Our target is the photosystem II reaction center protein Psb28 from Synechococcus sp.: MASIEFSPGIQEVPTQVRVLKSKTGNRGSAIFRFEDLKSDTQNILGMRMIDEEGELTTRNIRAKFLNGEFKALEVTYDMETEAEWDRFLRFMERFSAANQMGMA

Our starting binder is a nanobody, numbered sequentially along its chain: EVQLLESGGGEVQPGGSLRLSCAASGSTDGTLSMSWYRQAPGKQREWVSTIGRGGSTYYAESVKGRFTISRDNAKNTLYLQMSSLRAEDTAVYYCARLDLDEDRGPLLELYWGQGTLVTVKP

Predicted complex (target, then binder):
């Protein structure tokens, strides 16, 4: 049900997801790291997070290289409100259930 | 390690009410959200309701107006008040908890309870 896609129809699973949230407000970010992409990196314009409630999107995507070799795609999803956080967390819960994500 | 234990299921007449409880044990640091899911025989597990970290509540359309999610943080317990129950609400109900360990990021852990059976009979 819940999925992440860079290219339509190609499902991706991140190797890491970090979540940083302000203690005194609702600002924060999720930072996804993808080390084993199925999608063609040359055509990536954004990331879609898709579940039963619709899509969340971000275009904050950075390629990471080590010694000139591609190592990972890092994707940042920024949030500023409680509603954005609650929606994102419902997506992450559903995604984790579908993909059995857990402690590294 | 987190353990979740549901209780409060049973048999009820159509139109009746039940309150489900989900007690958590172990560490609760880093809890991001708590939710109820249900699974009827032969069906996929479906989302029912979520209560977010700040206390906002969210419901599947099929249960809006009939079910109320709440929590007691001092007791580390999640509740689902079910009213106006219908035959289609018959299912095993599971609580779930999504945790994040920021020290280890990106450690999203989804914990499930054992489930409690709710049967709505004529």
């Amino acid at each position: 049900m819940a999925s992440i896609e860079f290219s339509p129809g190609i499902q991706e699973v991140p190797t890491q997801v970090r979540v940083l949230k302000s203690k005194t407000g609702n600002r924060g970010s999720a930072i996804f790291r993808f080390e084993d992409l199925k999608s063609d990196t040359q055509n990536i314009l954004g990331m879609r997070m898709i579940d039963e409630e619709g899509e969340l999107t971000t275009r904050n995507i950075r390629a990471k290289f080590l010694n000139g070799e591609f190592k990972a795609l890092e994707v940042t999803y920024d949030m500023e409100t409680e509603a954005e956080w609650d929606r994102f967390l419902r997506f992450m819960e559903r995604f984790s259930a579908a993909n059995q994500m857990g402690m590294a | 390690e987190v353990q979740l234990l549901e209780s409060g299921g049973g048999e009820v007449q159509p139109g009746g009410s039940l309150r489900l409880s989900c007690a958590a044990s172990g560490s609760t640091d880093g809890t991001l959200s708590m939710s109820w899911y249900r699974q009827a025989p032969g069906k996929q597990r479906e989302w029912v309701s979520t209560i977010g970290r700040g206390g906002s509540t969210y419901y599947a359309e099929s249960v809006k107006g009939r079910f109320t999610i709440s929590r007691d943080n001092a007791k580390n317990t999640l509740y689902l008040q079910m009213s106006s129950l219908r035959a289609e609400d018959t299912a095993v109900y599971y609580c779930a908890r999504l945790d994040l360990d920021e020290d280890r990021g990106p450690l999203l852990e989804l914990y499930w309870g054992q489930g409690t059976l709710v049967t709505v009979k004529p």

The structures and binding effects I describe are all computed predictions, and none is an experimental finding.

Let's begin with G52K, in the binder's CDR2. Against the target, this form is predicted to perform worse than the starting design. The glycine just grazes the target's D86, and with lysine no reliable binding pose emerges. A long side chain may not fit here, even with an opposite charge nearby.

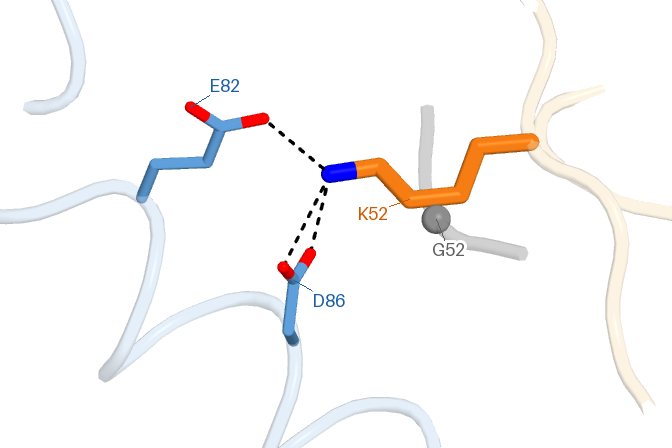
G52K near target E82 and D86, with the old side chain in gray, the new one in orange and target residues in blue. Here and below, any dashes link polar atoms that lie close in one sampled model; a bond that most other predictions lack is treated as absent in the text.

Introduce S35N in CDR1, and what you get is a decline in predicted binding. Serine hydrogen-bonds to E93 on a target helix, whereas the asparagine variant cannot be placed with confidence. The larger amide probably suits that bond's geometry less well.

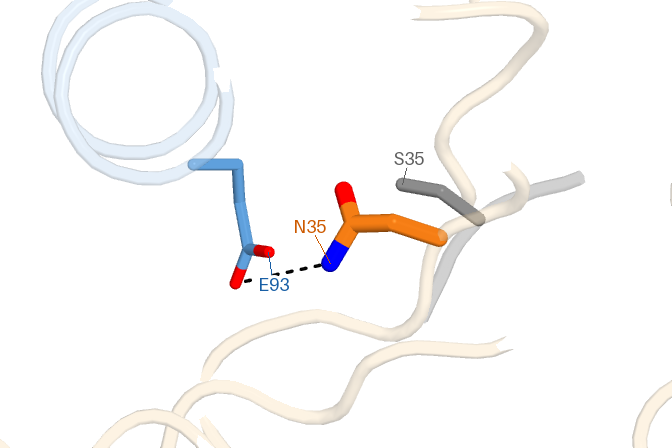
S35N beside target E93.

With P106G, in CDR3, the binder is expected to bind more tightly. Proline only brushes V17 and R18 on a target strand, while glycine makes a backbone-to-backbone hydrogen bond with the target's V19. Removing the proline ring frees the backbone and supplies an amide hydrogen, which plausibly allows this pairing. We carry P106G forward.

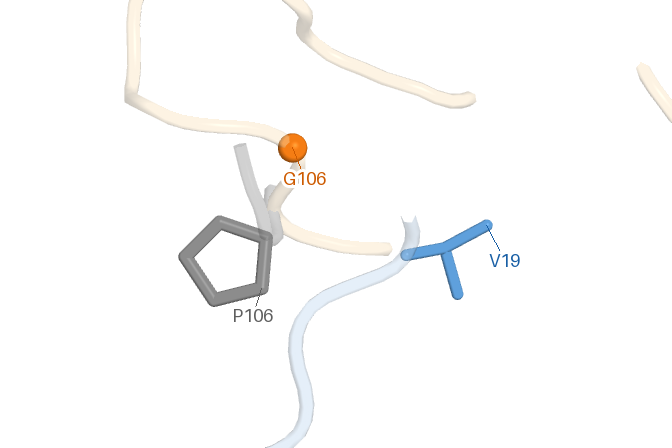
P106G and target V19, with the old binder laid onto the new pose.

Now take Y58E in CDR2, which is predicted to perform far worse than the best design so far. Tyrosine hydrogen-bonds to the target's D86 and lies against both D86 and R90. Glutamate gives no dependable pose, perhaps because it removes the ring and brings a negative charge toward D86.

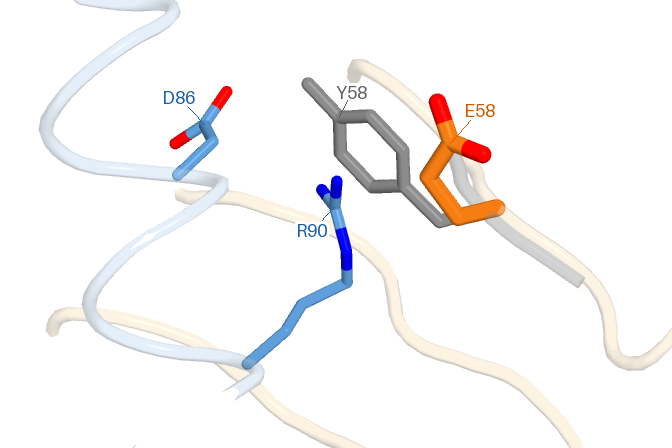
Y58E with target D86 and R90.

Put L107E into CDR3, and modelled binding improves. Leucine rests against the target's Q16 and A104, while glutamate merely skims its V17, so the contacts don't explain the gain. L107E joins the design.

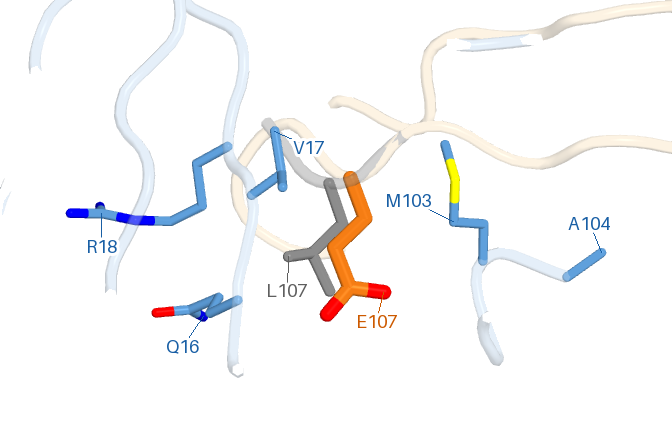
L107E among target Q16, V17, R18, M103 and A104.

With L108K, next door, we expect much weaker binding. Leucine nestles against the target's V19 and M92, and the lysine variant has no convincing pose. This greasy patch between strand and helix is likely a poor home for a charge.

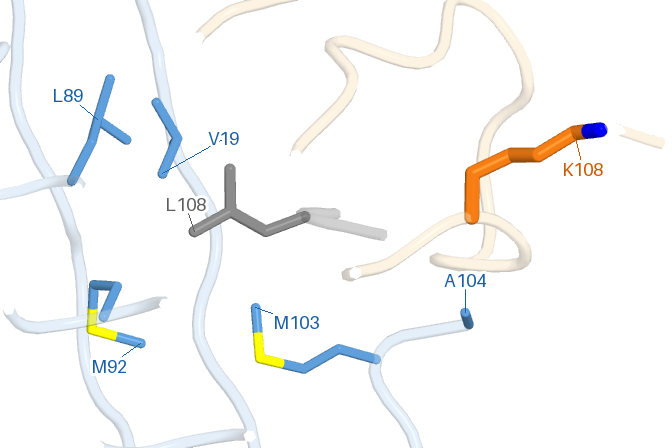
L108K near target V19, L89 and M92, with the variant laid onto the earlier design's pose.

The next variant combines S33Q in CDR1 with T50N in CDR2, and it is predicted to outperform the best design so far. Serine 33 hardly reaches the target's E93. Glutamine hydrogen-bonds to it, leans on the target's L89 and bonds to that residue's backbone too. Position 50 sits against the target's R90 either way. The new contacts belong to glutamine, but this variant alone can't divide the credit. We keep both mutations.

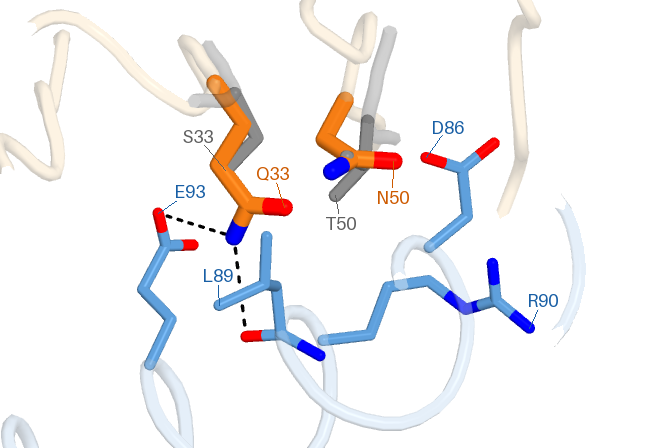
S33Q and T50N with target D86, L89, R90 and E93.

Introduce L98Y in CDR3, and you get a steep drop in predicted binding. Leucine touches the target's L89. Tyrosine retains that contact, adds the target's M92 and E93, and hydrogen-bonds to its S96. Those extra contacts don't account for the loss, though the bulky ring may crowd the interface.

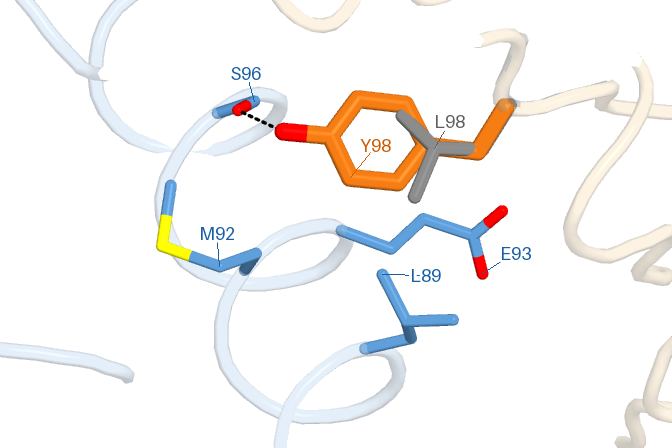
L98Y with target L89, M92, E93 and S96.

With G106V and L108V together in CDR3, the binder is expected to hold on far less tightly. Valine 106 preserves the backbone bond to the target's V19 and adds contact with its R18 and L20, while the binder's E107 gains a hydrogen bond to target Q16. Valine 108 still meets V19 but no longer reaches the target's M92. The cost could come from that lost packing, a more restricted backbone at 106, or both.

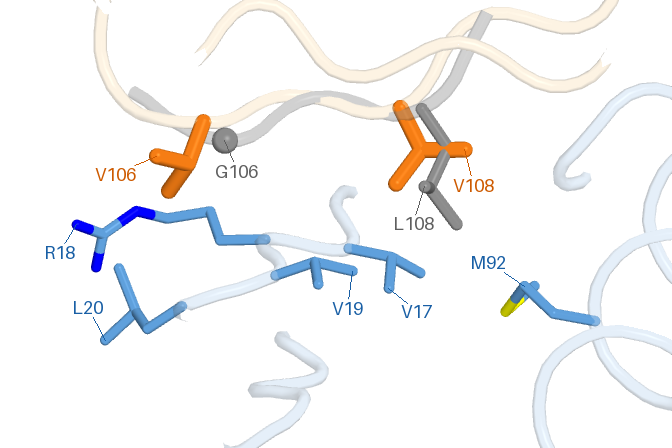
G106V and L108V with target V17, R18, V19, L20 and M92.

Back at position 98, the L98G form performs far worse in the predictions than the best design so far. The side chain that met the target's L89 is gone, and no trustworthy pose remains. Since tyrosine also fares badly, I infer that this position prefers something about the size of leucine.

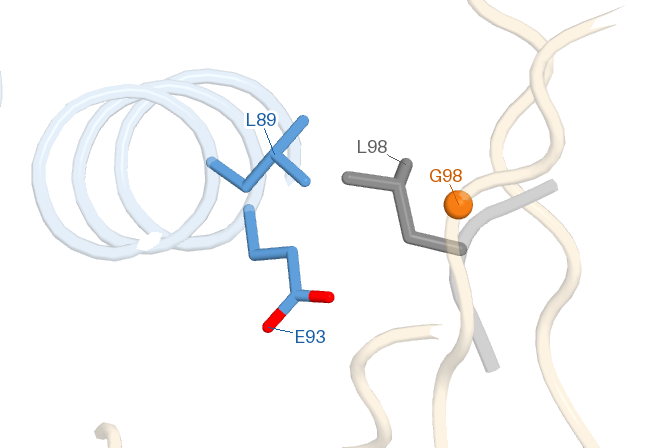
L98G near target L89 and E93.

Make the mutation G106E, and computed binding declines. The backbone bond to the target's V19 survives, and glutamate adds contact with its L20, so the contacts offer no clear cause. Glycine's flexibility may matter beyond the bond itself.

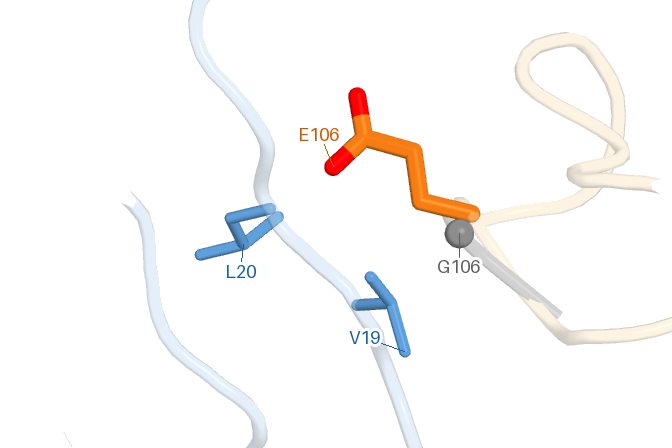
G106E beside target V19 and L20.

With Q33S in CDR1 and L100F in CDR3, binding is expected to loosen. Serine keeps a hydrogen bond to the target's E93 but gives up glutamine's hold on its L89. Phenylalanine lies against the target's V19, as leucine does. I suspect the lost L89 contacts, although the two mutations aren't separated here.

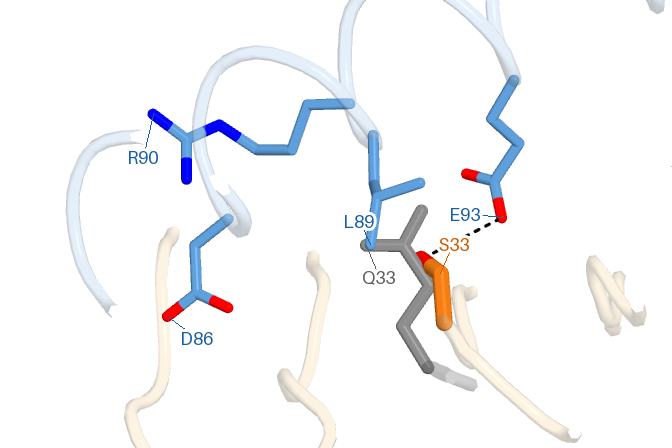
Q33S with target D86, L89, R90 and E93.

The form carrying G54D in CDR2 and E109Y in CDR3 is predicted to do worse than the best design so far. Glycine 54 scarcely meets the target's E82, while aspartate presses against it, with the target's acidic D86 also close. Position 109 stays peripheral, grazing target G102 as glutamate, and both G102 and M103 as tyrosine. Charge repulsion is a reasonable guess, but we can't assign the loss to either mutation alone.

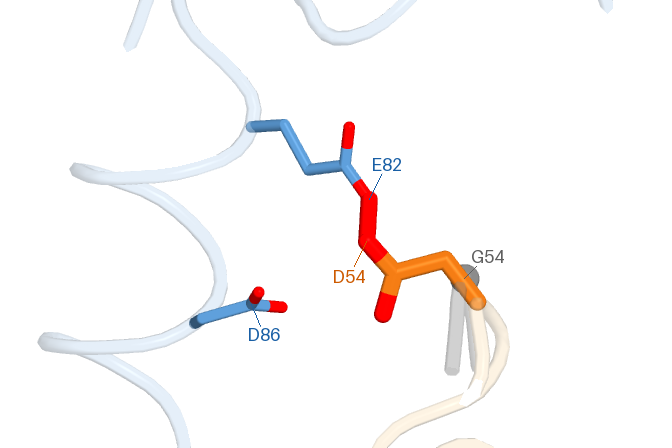
G54D near target E82 and D86.

Introduce G52S in CDR2, and what you get is better predicted binding. Glycine and serine both make only glancing contact with the target's D86, which leaves the gain unexplained. Recalling lysine, we might infer that there is room here for a small side chain. We keep G52S.

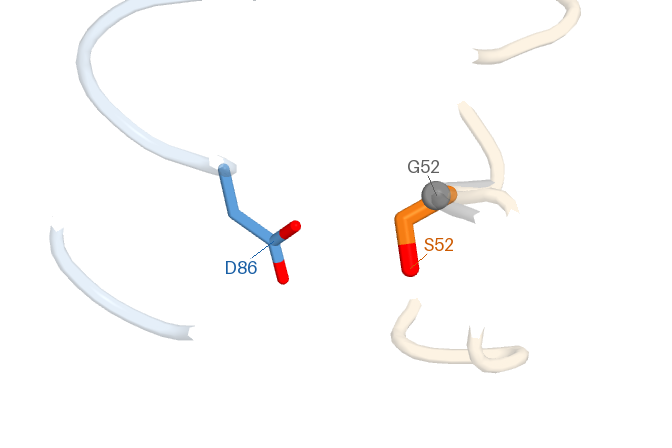
G52S beside target D86.

With E107S, the binder is expected to bind about as tightly as before. A faint contact with the target's V17 gives way to packing against its A104. The negative charge therefore seems dispensable, and a polar residue may be enough. Glutamate stays.

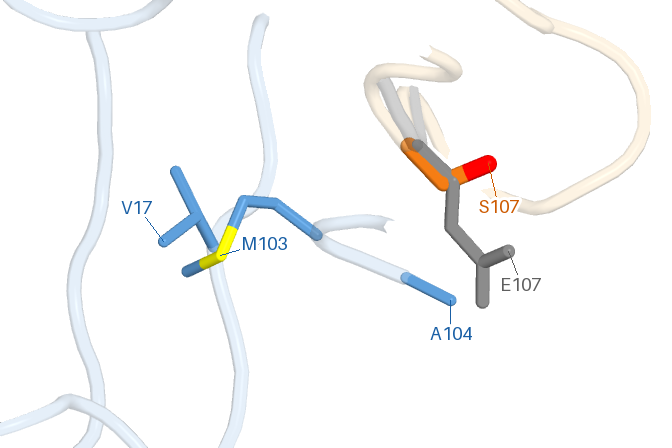
E107S with target V17, M103 and A104.

Now consider Q33S by itself, which is predicted to fall short of the best design so far. The packing and backbone hydrogen bond at the target's L89 disappear, and the bond to its E93 fades to a light touch. The binder's W47 also loses contact with target R90. This isolates glutamine's contribution, which probably comes from its longer reach.

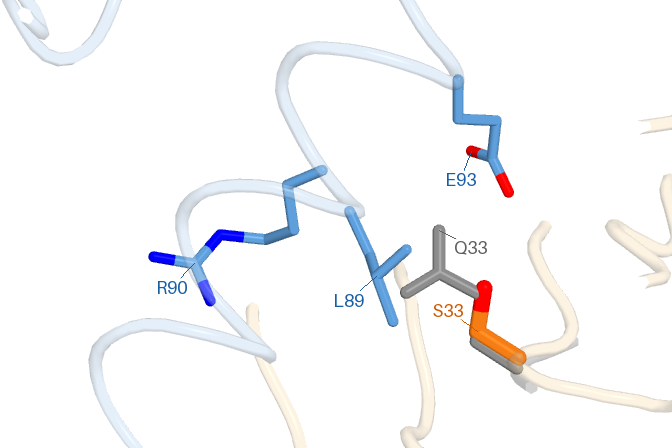
Q33S with target L89, R90 and E93.

Combine S52G in CDR2 with R104F in CDR3, and modelled binding weakens. Position 52 still only brushes the target's D86. Arginine 104 has no lasting target contact, whereas phenylalanine makes a backbone-to-backbone hydrogen bond with target K21 and rests on K23. The binder's L110 also gains a backbone bond to target G102, and its Y111 meets target A104. Undoing the helpful serine may outweigh all this, but we don't see R104F alone.

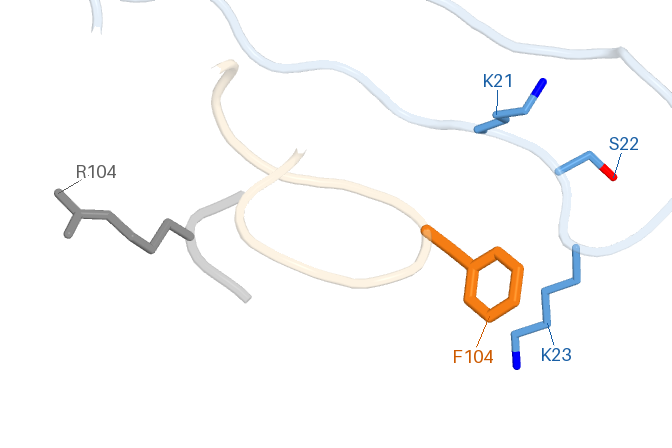
R104F with target K21, S22 and K23, the old binder laid onto the new pose.

With Y58R in CDR2, we expect a much looser hold on the target. Tyrosine's hydrogen bond to target D86 and its packing against D86 and R90 are lost, and arginine puts a positive charge close to R90. Both charges tried here fare badly, which suggests that a neutral ring with a hydroxyl suits this mixed-charge surface.

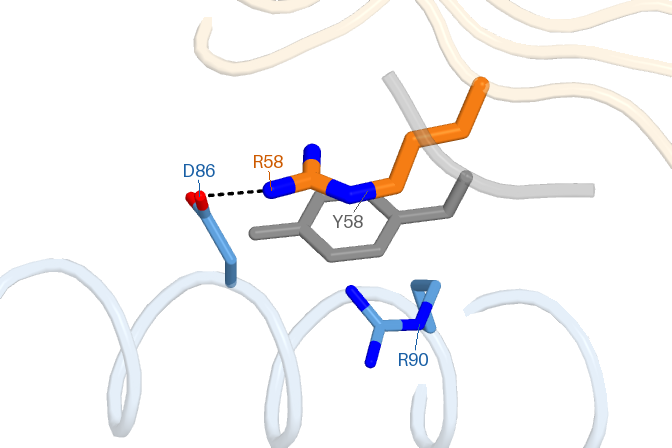
Y58R with target D86 and R90.

So the best design overall carries S33Q, T50N, G52S, P106G and L107E. It is predicted to bind far better than the start, and its interface is modelled with confidence. Here is its sequence: EVQLLESGGGEVQPGGSLRLSCAASGSTDGTLQMSWYRQAPGKQREWVSNISRGGSTYYAESVKGRFTISRDNAKNTLYLQMSSLRAEDTAVYYCARLDLDEDRGGELELYWGQGTLVTVKP

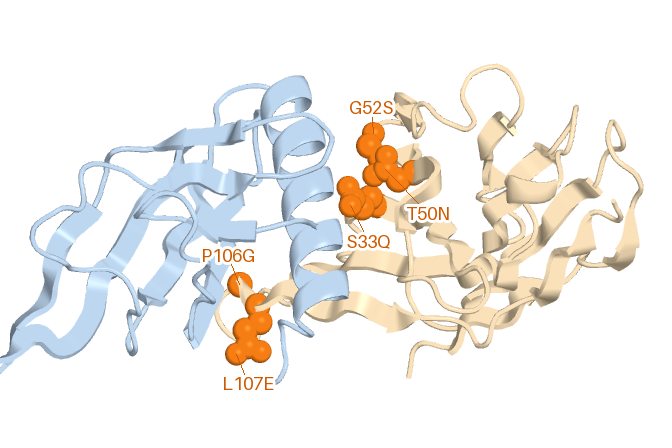
The whole final complex, with the target in pale blue, the binder in pale orange and side chains that differ from the start as orange spheres.

What, then, does this target want? On its helical face, the predictions favor neutral hydrogen-bonding groups and aromatic rings around the charged residues. The binder's Q33, S35 and Y37 all bond to target E93, with Q33 also joining L32 against target L89. The binder's Y58 spans target D86 and R90, and its W47 and N50 also lie against R90. Farther along, binder L110 and W112 cover target A97.

At the target's strand, the predictions favor glycine at binder position 106, pairing backbones with V19, and leucine at 108, bridging V19 and M92. The binder's L100 adds packing on V19, and its E102 forms a salt bridge with target K23. In supporting roles, the favored binder residues are a small serine at 52, leucine at 98 and a polar side chain at 107.

The predictions argue against a charge at 58, lysine at 52 or 108, asparagine at 35 and a large change of size at 98, and more tentatively against an acid near target E82 and D86. They also caution against adding contacts for their own sake, since several variants touch more of the target and are still expected to bind less well.